Editing a minibinder against a Sphingomonas plasmid stabilization protein

The target is a plasmid stabilization protein from Sphingomonas: MMLVFRREALEDLDSISVYVERMADRSVADGYDRRIRAKIATLVDFPNRGTDRPEFGDGVRSINFEGRYLILYRVADDRVLVTRVVAGAQDLSDLTP

The starting binder is: MKRVRLAPGRWALIGSNGRRIWLVTPPEDDPDYPAENVRVIDADDDPAEFARALRRVERAARR

Modelled complex:
Amino acid sequence: MMLVFRREALEDLDSISVYVERMADRSVADGYDRRIRAKIATLVDFPNRGTDRPEFGDGVRSINFEGRYLILYRVADDRVLVTRVVAGAQDLSDLTP
Amino acid sequence: MKRVRLAPGRWALIGSNGRRIWLVTPPEDDPDYPAENVRVIDADDDPAEFARALRRVERAARR
Repeated sequence: MMLVFRREALEDLDSISVYVERMADRSVADGYDRRIRAKIATLVDFPNRGTDRPEFGDGVRSINFEGRYLILYRVADDRVLVTRVVAGAQDLSDLTP
Repeated sequence: MKRVRLAPGRWALIGSNGRRIWLVTPPEDDPDYPAENVRVIDADDDPAEFARALRRVERAARR
């Protein structure tokens, strides 16, 4: 399986990093970025682990990152396509250390 | 993020805080196409590599 990112997903990751750095600090933001990317990388080995999310589109699945973000992705051919990384319900705007 | 074409099929995406460069290989030389071979260069992790990548980006942007 190959891990592929839509540009919007990379922009989402960038925005999360900027937000966490502002609300906490650079060290916390760098750790968050590494953990999110590590969680995404597990999809290569376990592409079907996520929850079906037909409300976001045909074939879309999600995994949860630390109760705060949903990583949206699709599986097609030999690829895991990460499409977005979005806030869960309320927690995106209130990062608590 | 700013996008700069370094070479055919190889692009740099510059993070909003200026400390991270994402090197990507979008199929068909289309930066809106899903990116493969994503590599992250962080100024704090490898300052020398970041400086080299940034100089490459600046040269490409002049073209």

All structures and outcomes described here are computed predictions, and none has been measured in an experiment.

What does A35G do to the starting binder? It is predicted to destabilize the complex. The binder's strand residue A35 forms a backbone hydrogen bond with the backbone of target F5, and with glycine the binder cannot be placed reliably. Glycine could form the same bond, so its flexibility may be what unsettles the strand.

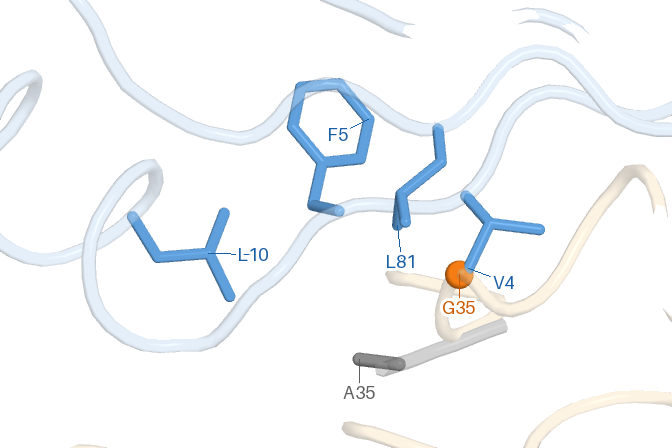
A35G laid onto the earlier pose, with the old residue in gray, the new one in orange and target V4, F5, L10 and L81 in blue. Here and below, any dashes link polar atoms that lie close in one sampled model; the text goes by what most predictions agree on, which may be fewer bonds.

How does D32S fare in a binder loop? It is expected to reduce affinity. D32 forms a salt bridge with target R7, which neutral serine cannot replace. That loss may explain why this candidate has no dependable bound model.

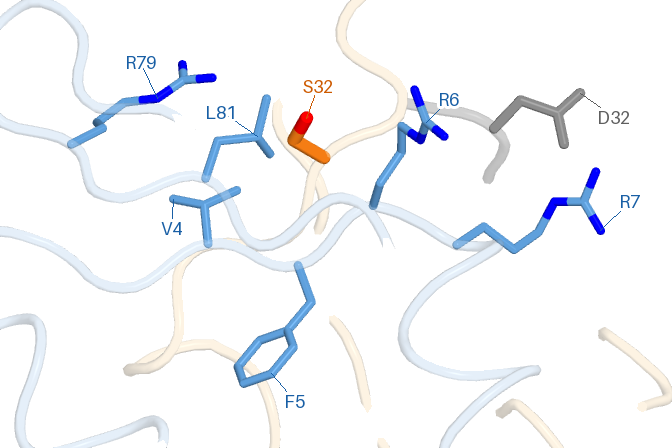
D32S laid onto the earlier pose, with target residues including R6 and R7.

What follows from V24E, in the binder's third strand? The edit is predicted to be harmful. V24 just grazes target L10, while the edited binder's placement is uncertain. A charge is probably poorly tolerated beside that nonpolar side chain.

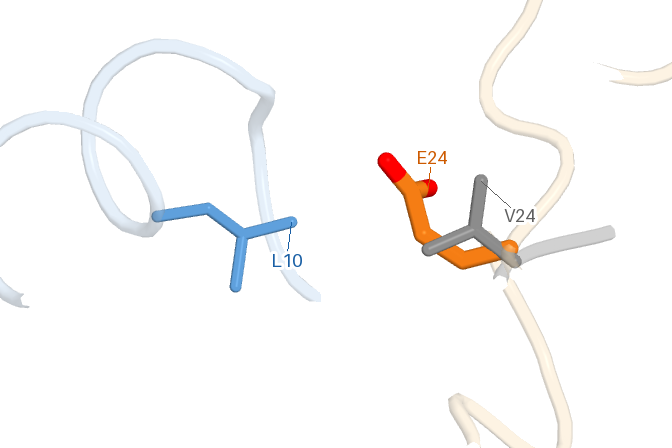
V24E beside target L10.

Does L13F, in the binder's second strand, make a difference? It is predicted to be harmless, with no advantage, so the starting design remains the current lead. Phenylalanine rests against target L10, which leucine only skims, and binder M1 also reaches L10. Added contact does not always improve the prediction.

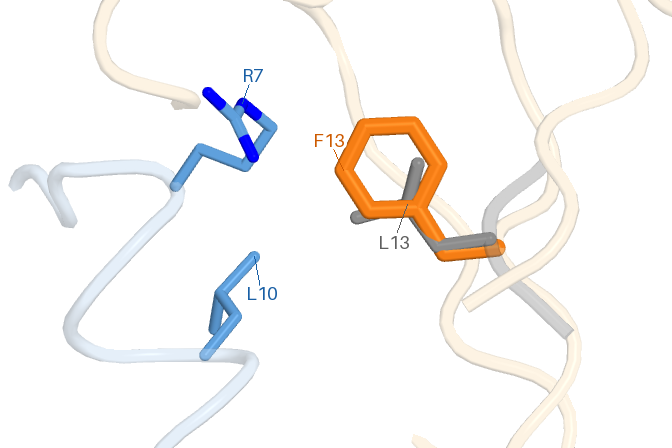
L13F with target R7 and L10.

What about R10I, in the same strand? Predicted binding is essentially unchanged, and the edit is set aside. Neither side chain engages the target consistently, although binder M1 again settles against target L10.

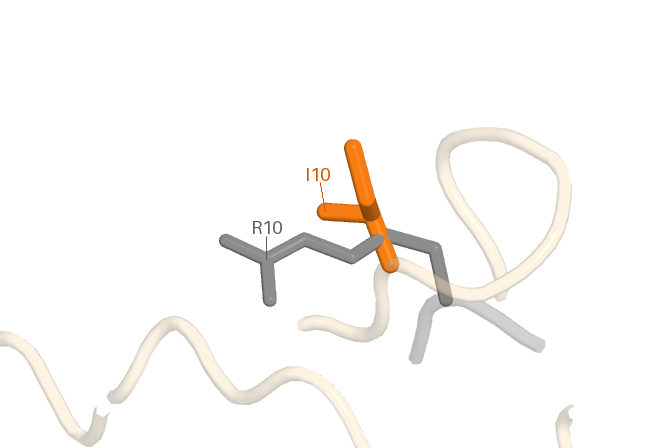
R10I, with no target residue close enough to draw.

What happens when R20H and P34Q come together? The pair is predicted to diminish binding. In the current lead, R20 hydrogen-bonds to target S17 and forms a salt bridge with target D30, while P34 lies against target L81. The candidate yields no trustworthy arrangement, and either edit or both could be responsible.

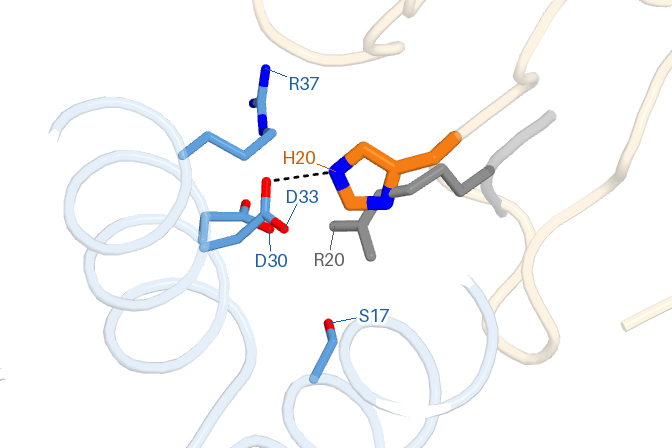
R20H with target S17, D30, D33 and R37.

Does reversing a charge in the binder's helix with E58R matter? The candidate comes out level in the prediction and is not kept. Position 58 has no lasting contact with the target with either charge.

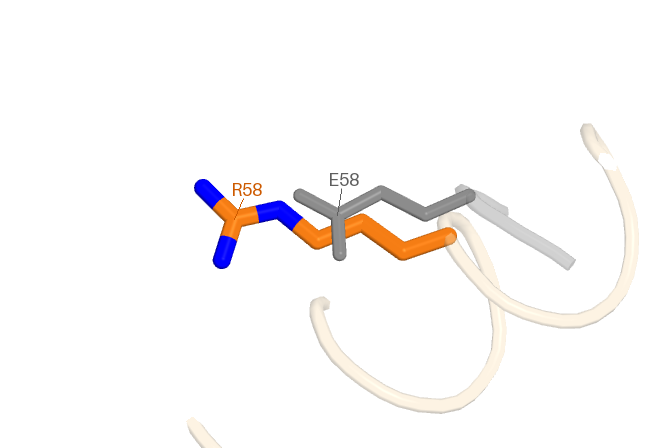
E58R, with no target residue within drawing range.

And the loop edit E28N? It is expected to leave affinity about the same, so the current lead stands. Neither glutamate nor asparagine holds on to the target from here.

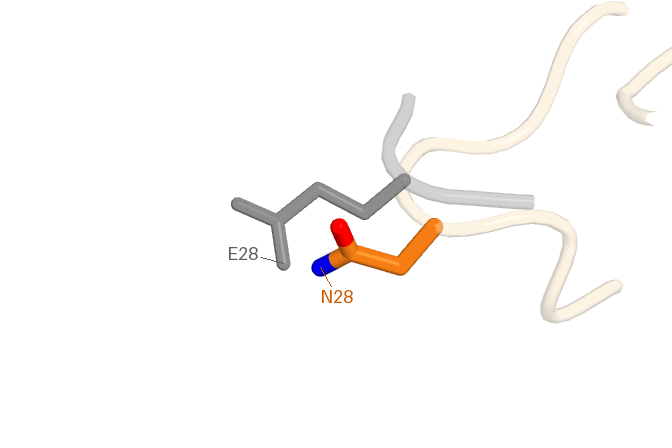
E28N, with no target residue near enough to show.

How does an aromatic side chain do with D32Y? It comes out behind in the prediction, and its binding geometry is unresolved. Small serine and bulky tyrosine both remove the charge that pairs with target R7, suggesting that charge matters more than size here in the starting design.

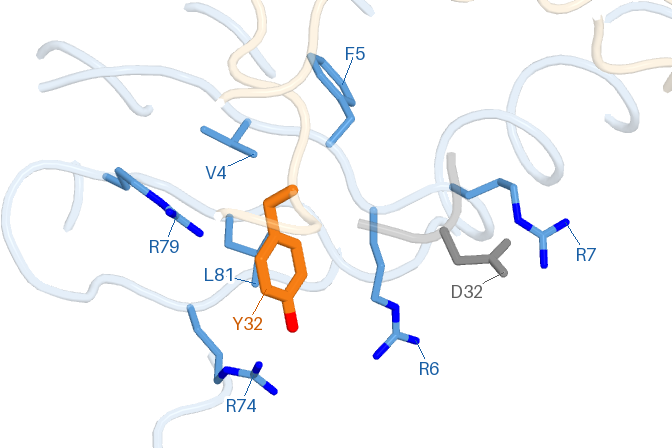
D32Y laid onto the earlier pose, with target residues including R6, R7 and R79.

What do P31W and V38A do jointly? They are predicted to destabilize the complex. Binder P31 brushes target R7 and binder V38 nestles against target F5, but the candidate cannot be positioned with confidence. Tryptophan might crowd the loop or alanine might leave a gap, and the two effects cannot be separated.

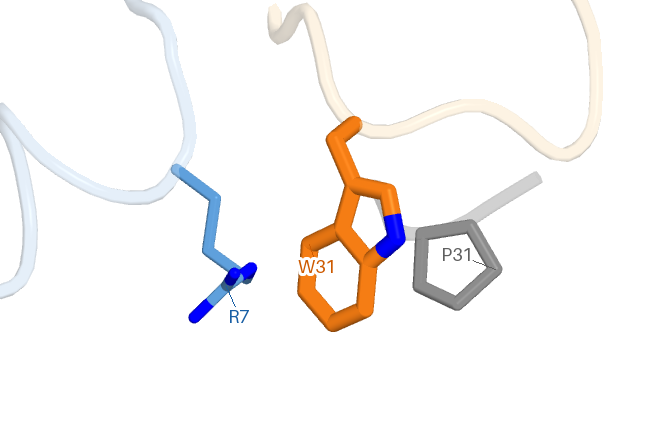
P31W beside target R7.

Where does R3P, in the binder's first strand, take the design? It is expected to enhance affinity, and the candidate becomes the current lead. R3 presses against target R7, placing positive charges together, whereas proline only skims it. Binder M1 gains backbone hydrogen bonds with target R7 and E11 and contact with target L10, while binder E36 leaves target V4. Relief of repulsion plausibly lets the chain's start fit more closely.

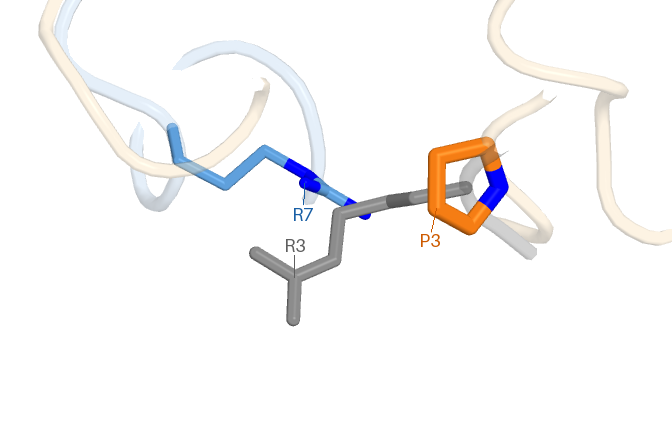
R3P beside target R7.

What comes of combining G15S and D42E? The pair is predicted to boost binding, and both edits carry forward. Binder position 15 stays in glancing contact with target D14. The longer E42 forms a salt bridge with target R37, although it remains near the like-charged target D30 and now approaches D33 too. Elsewhere, binder P3 sits more snugly on target R7, binder R20 nears target R37, and binder D44 loses its packing against target R26. The new bridge is a plausible cause, but neither edit is tested alone.

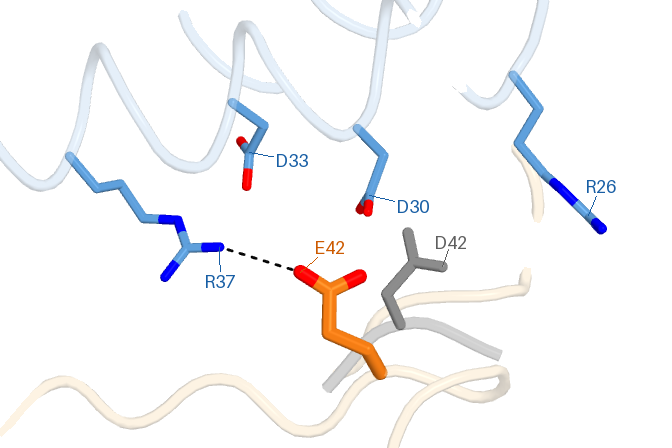
D42E with target R26, D30, D33 and R37.

How does the binder respond to W22Y in its third strand? The edit is expected to reduce affinity. Tryptophan spans target L10, L13 and R37, while tyrosine makes only faint contact with target D33. The smaller, more polar side chain seems unable to cover this patch.

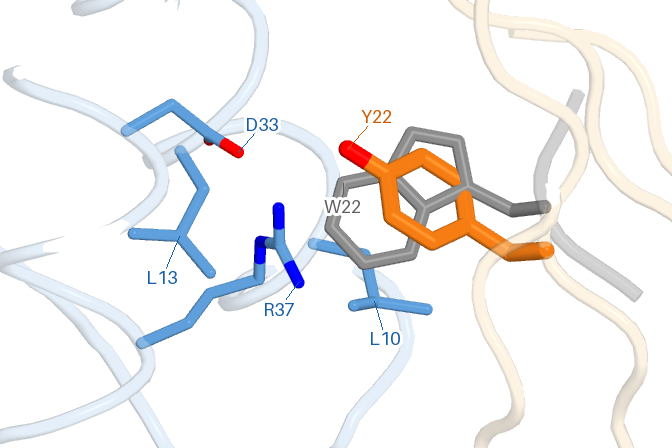
W22Y with target L10, L13, D33 and R37.

What is the effect of A48R, in the binder's helix? It is predicted to be helpful and joins the current lead. Neither residue makes a persistent contact with the target, so the contacts do not explain the gain.

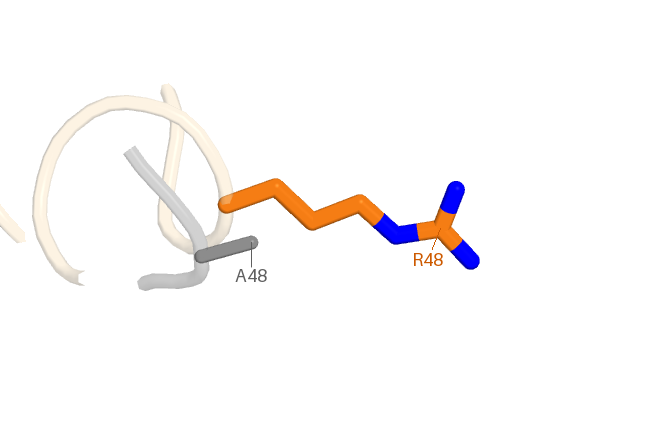
A48R, with no target residue close enough to draw.

What does P26I bring to a binder loop? The candidate comes out ahead in the prediction and becomes the current lead. Position 26 has no stable target contact before or after. However, binder E42 gains a salt bridge with target R34, while the intermittent contact between binder E36 and target V4 drops away. The benefit may be indirect, through a change in loop shape.

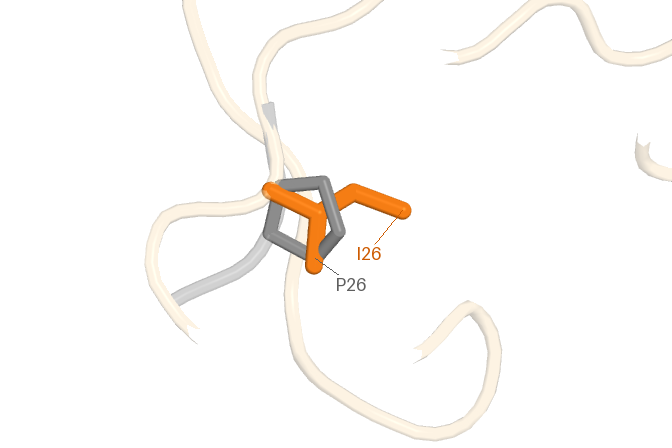
P26I, with no target residue within drawing range.

How do E36K and D44Q work out together? They are predicted to diminish binding sharply. Binder E36 leans on target M2, and binder D44 forms a salt bridge with target R26 while lying near target D30. No credible bound structure emerges for the candidate. Removing two acids and adding a lysine may suit this arginine-rich surface poorly, though neither edit can be singled out.

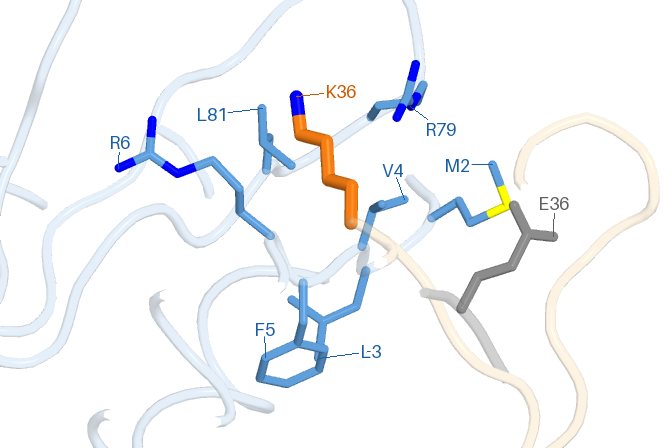
E36K laid onto the earlier pose, with target residues including M2, V4 and R79.

What does R20H do on its own? It is predicted to be harmful. In the current lead, R20 hydrogen-bonds to target S17 and bridges to target D30 and D33, despite the nearby positive charge of target R37. Histidine offers just a hydrogen bond to D33. Neighbors adjust, with binder N17 switching from target E21 to S17 and binder R19 pairing with target D30, but this apparently cannot replace arginine's reach and charge.

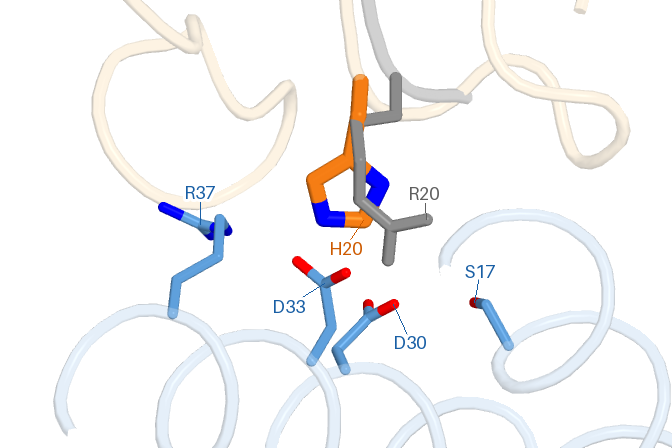
R20H with target S17, D30, D33 and R37.

What about M1V, at the very start of the binder? It is predicted to destabilize the complex. Methionine lies across target L10, E11 and D14, with backbone hydrogen bonds to R7 and E11. Valine retains only the E11 bond and the D14 contact, probably because it is too short. A salt bridge from binder D32 to target R7 reappears without making up the difference.

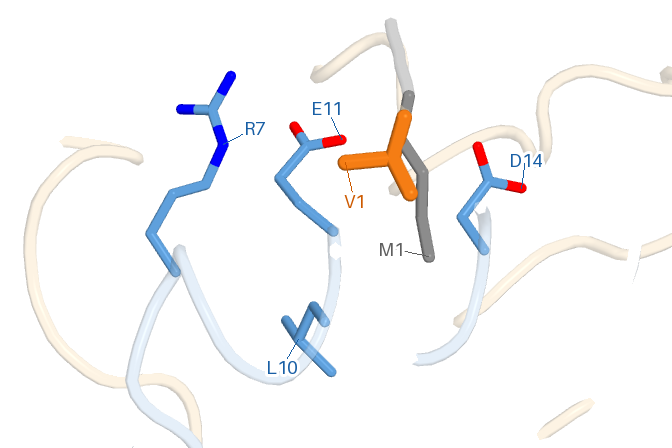
M1V with target R7, L10, E11 and D14.

Does shortening an acid with E36D change anything? The candidate comes out behind in the prediction. Aspartate trades target M2 for contact with target V4 and a salt bridge to target R79, and binder R19 gains a bridge to target D30. Meanwhile, hydrogen bonds from binder M1 to target R7 and from binder N17 to target E21 disappear. These scattered losses may outweigh the new charge pairs.

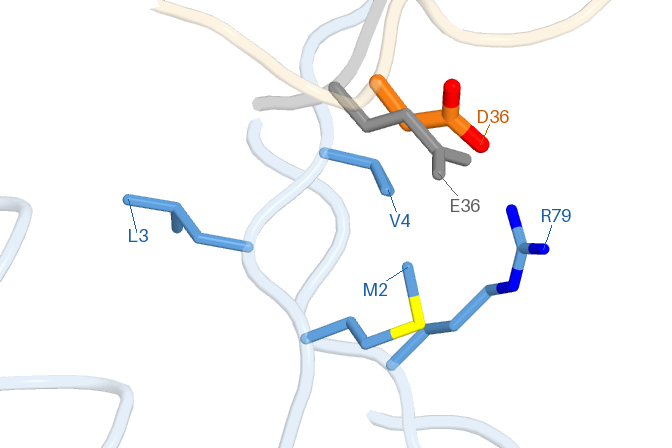
E36D with target M2, L3, V4 and R79.

The best design overall carries R3P, G15S, P26I, D42E and A48R, and comes out far ahead of the start in the prediction, with a confidently modelled interface: MKPVRLAPGRWALISSNGRRIWLVTIPEDDPDYPAENVRVIEADDDPREFARALRRVERAARR

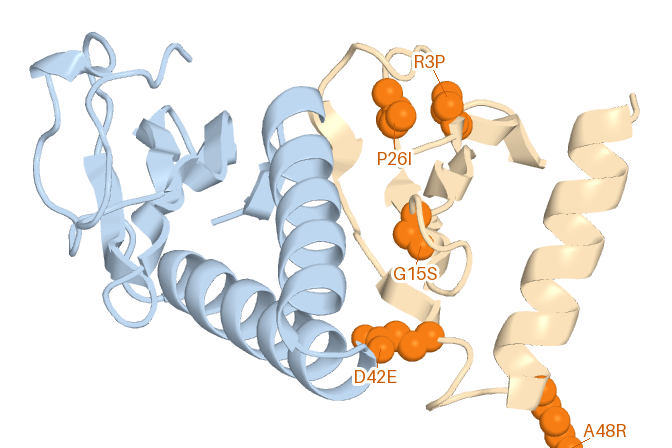
The final complex, with the target in pale blue, the binder in pale orange and the side chains that differ from the start as orange spheres.

The predictions favor a binder that pairs a strand with the target's and covers the nonpolar surface beside it. Binder A35 bonds to the backbone of target F5, flanked by P34 on target L81, E36 on target M2 and V38 on F5. Broad W22 covers target L10, L13 and R37, and long M1 extends across target L10, E11 and D14. Glycine at 35 and smaller replacements at 1, 22 or 36 are disfavored, as is an acid at 24.

Around that core, the predictions favor complementary charges with enough reach: arginine at binder position 20 for target D30 and D33, and, less certainly, glutamate at 42 for target R34 and R37 and aspartate at 44 for target R26. Near target R7, they prefer proline to arginine at binder position 3, and aspartate at 32 at least in the starting design. They also favor binder I26 and R48, which have no steady partner on the target, so positions outside the interface deserve attention too.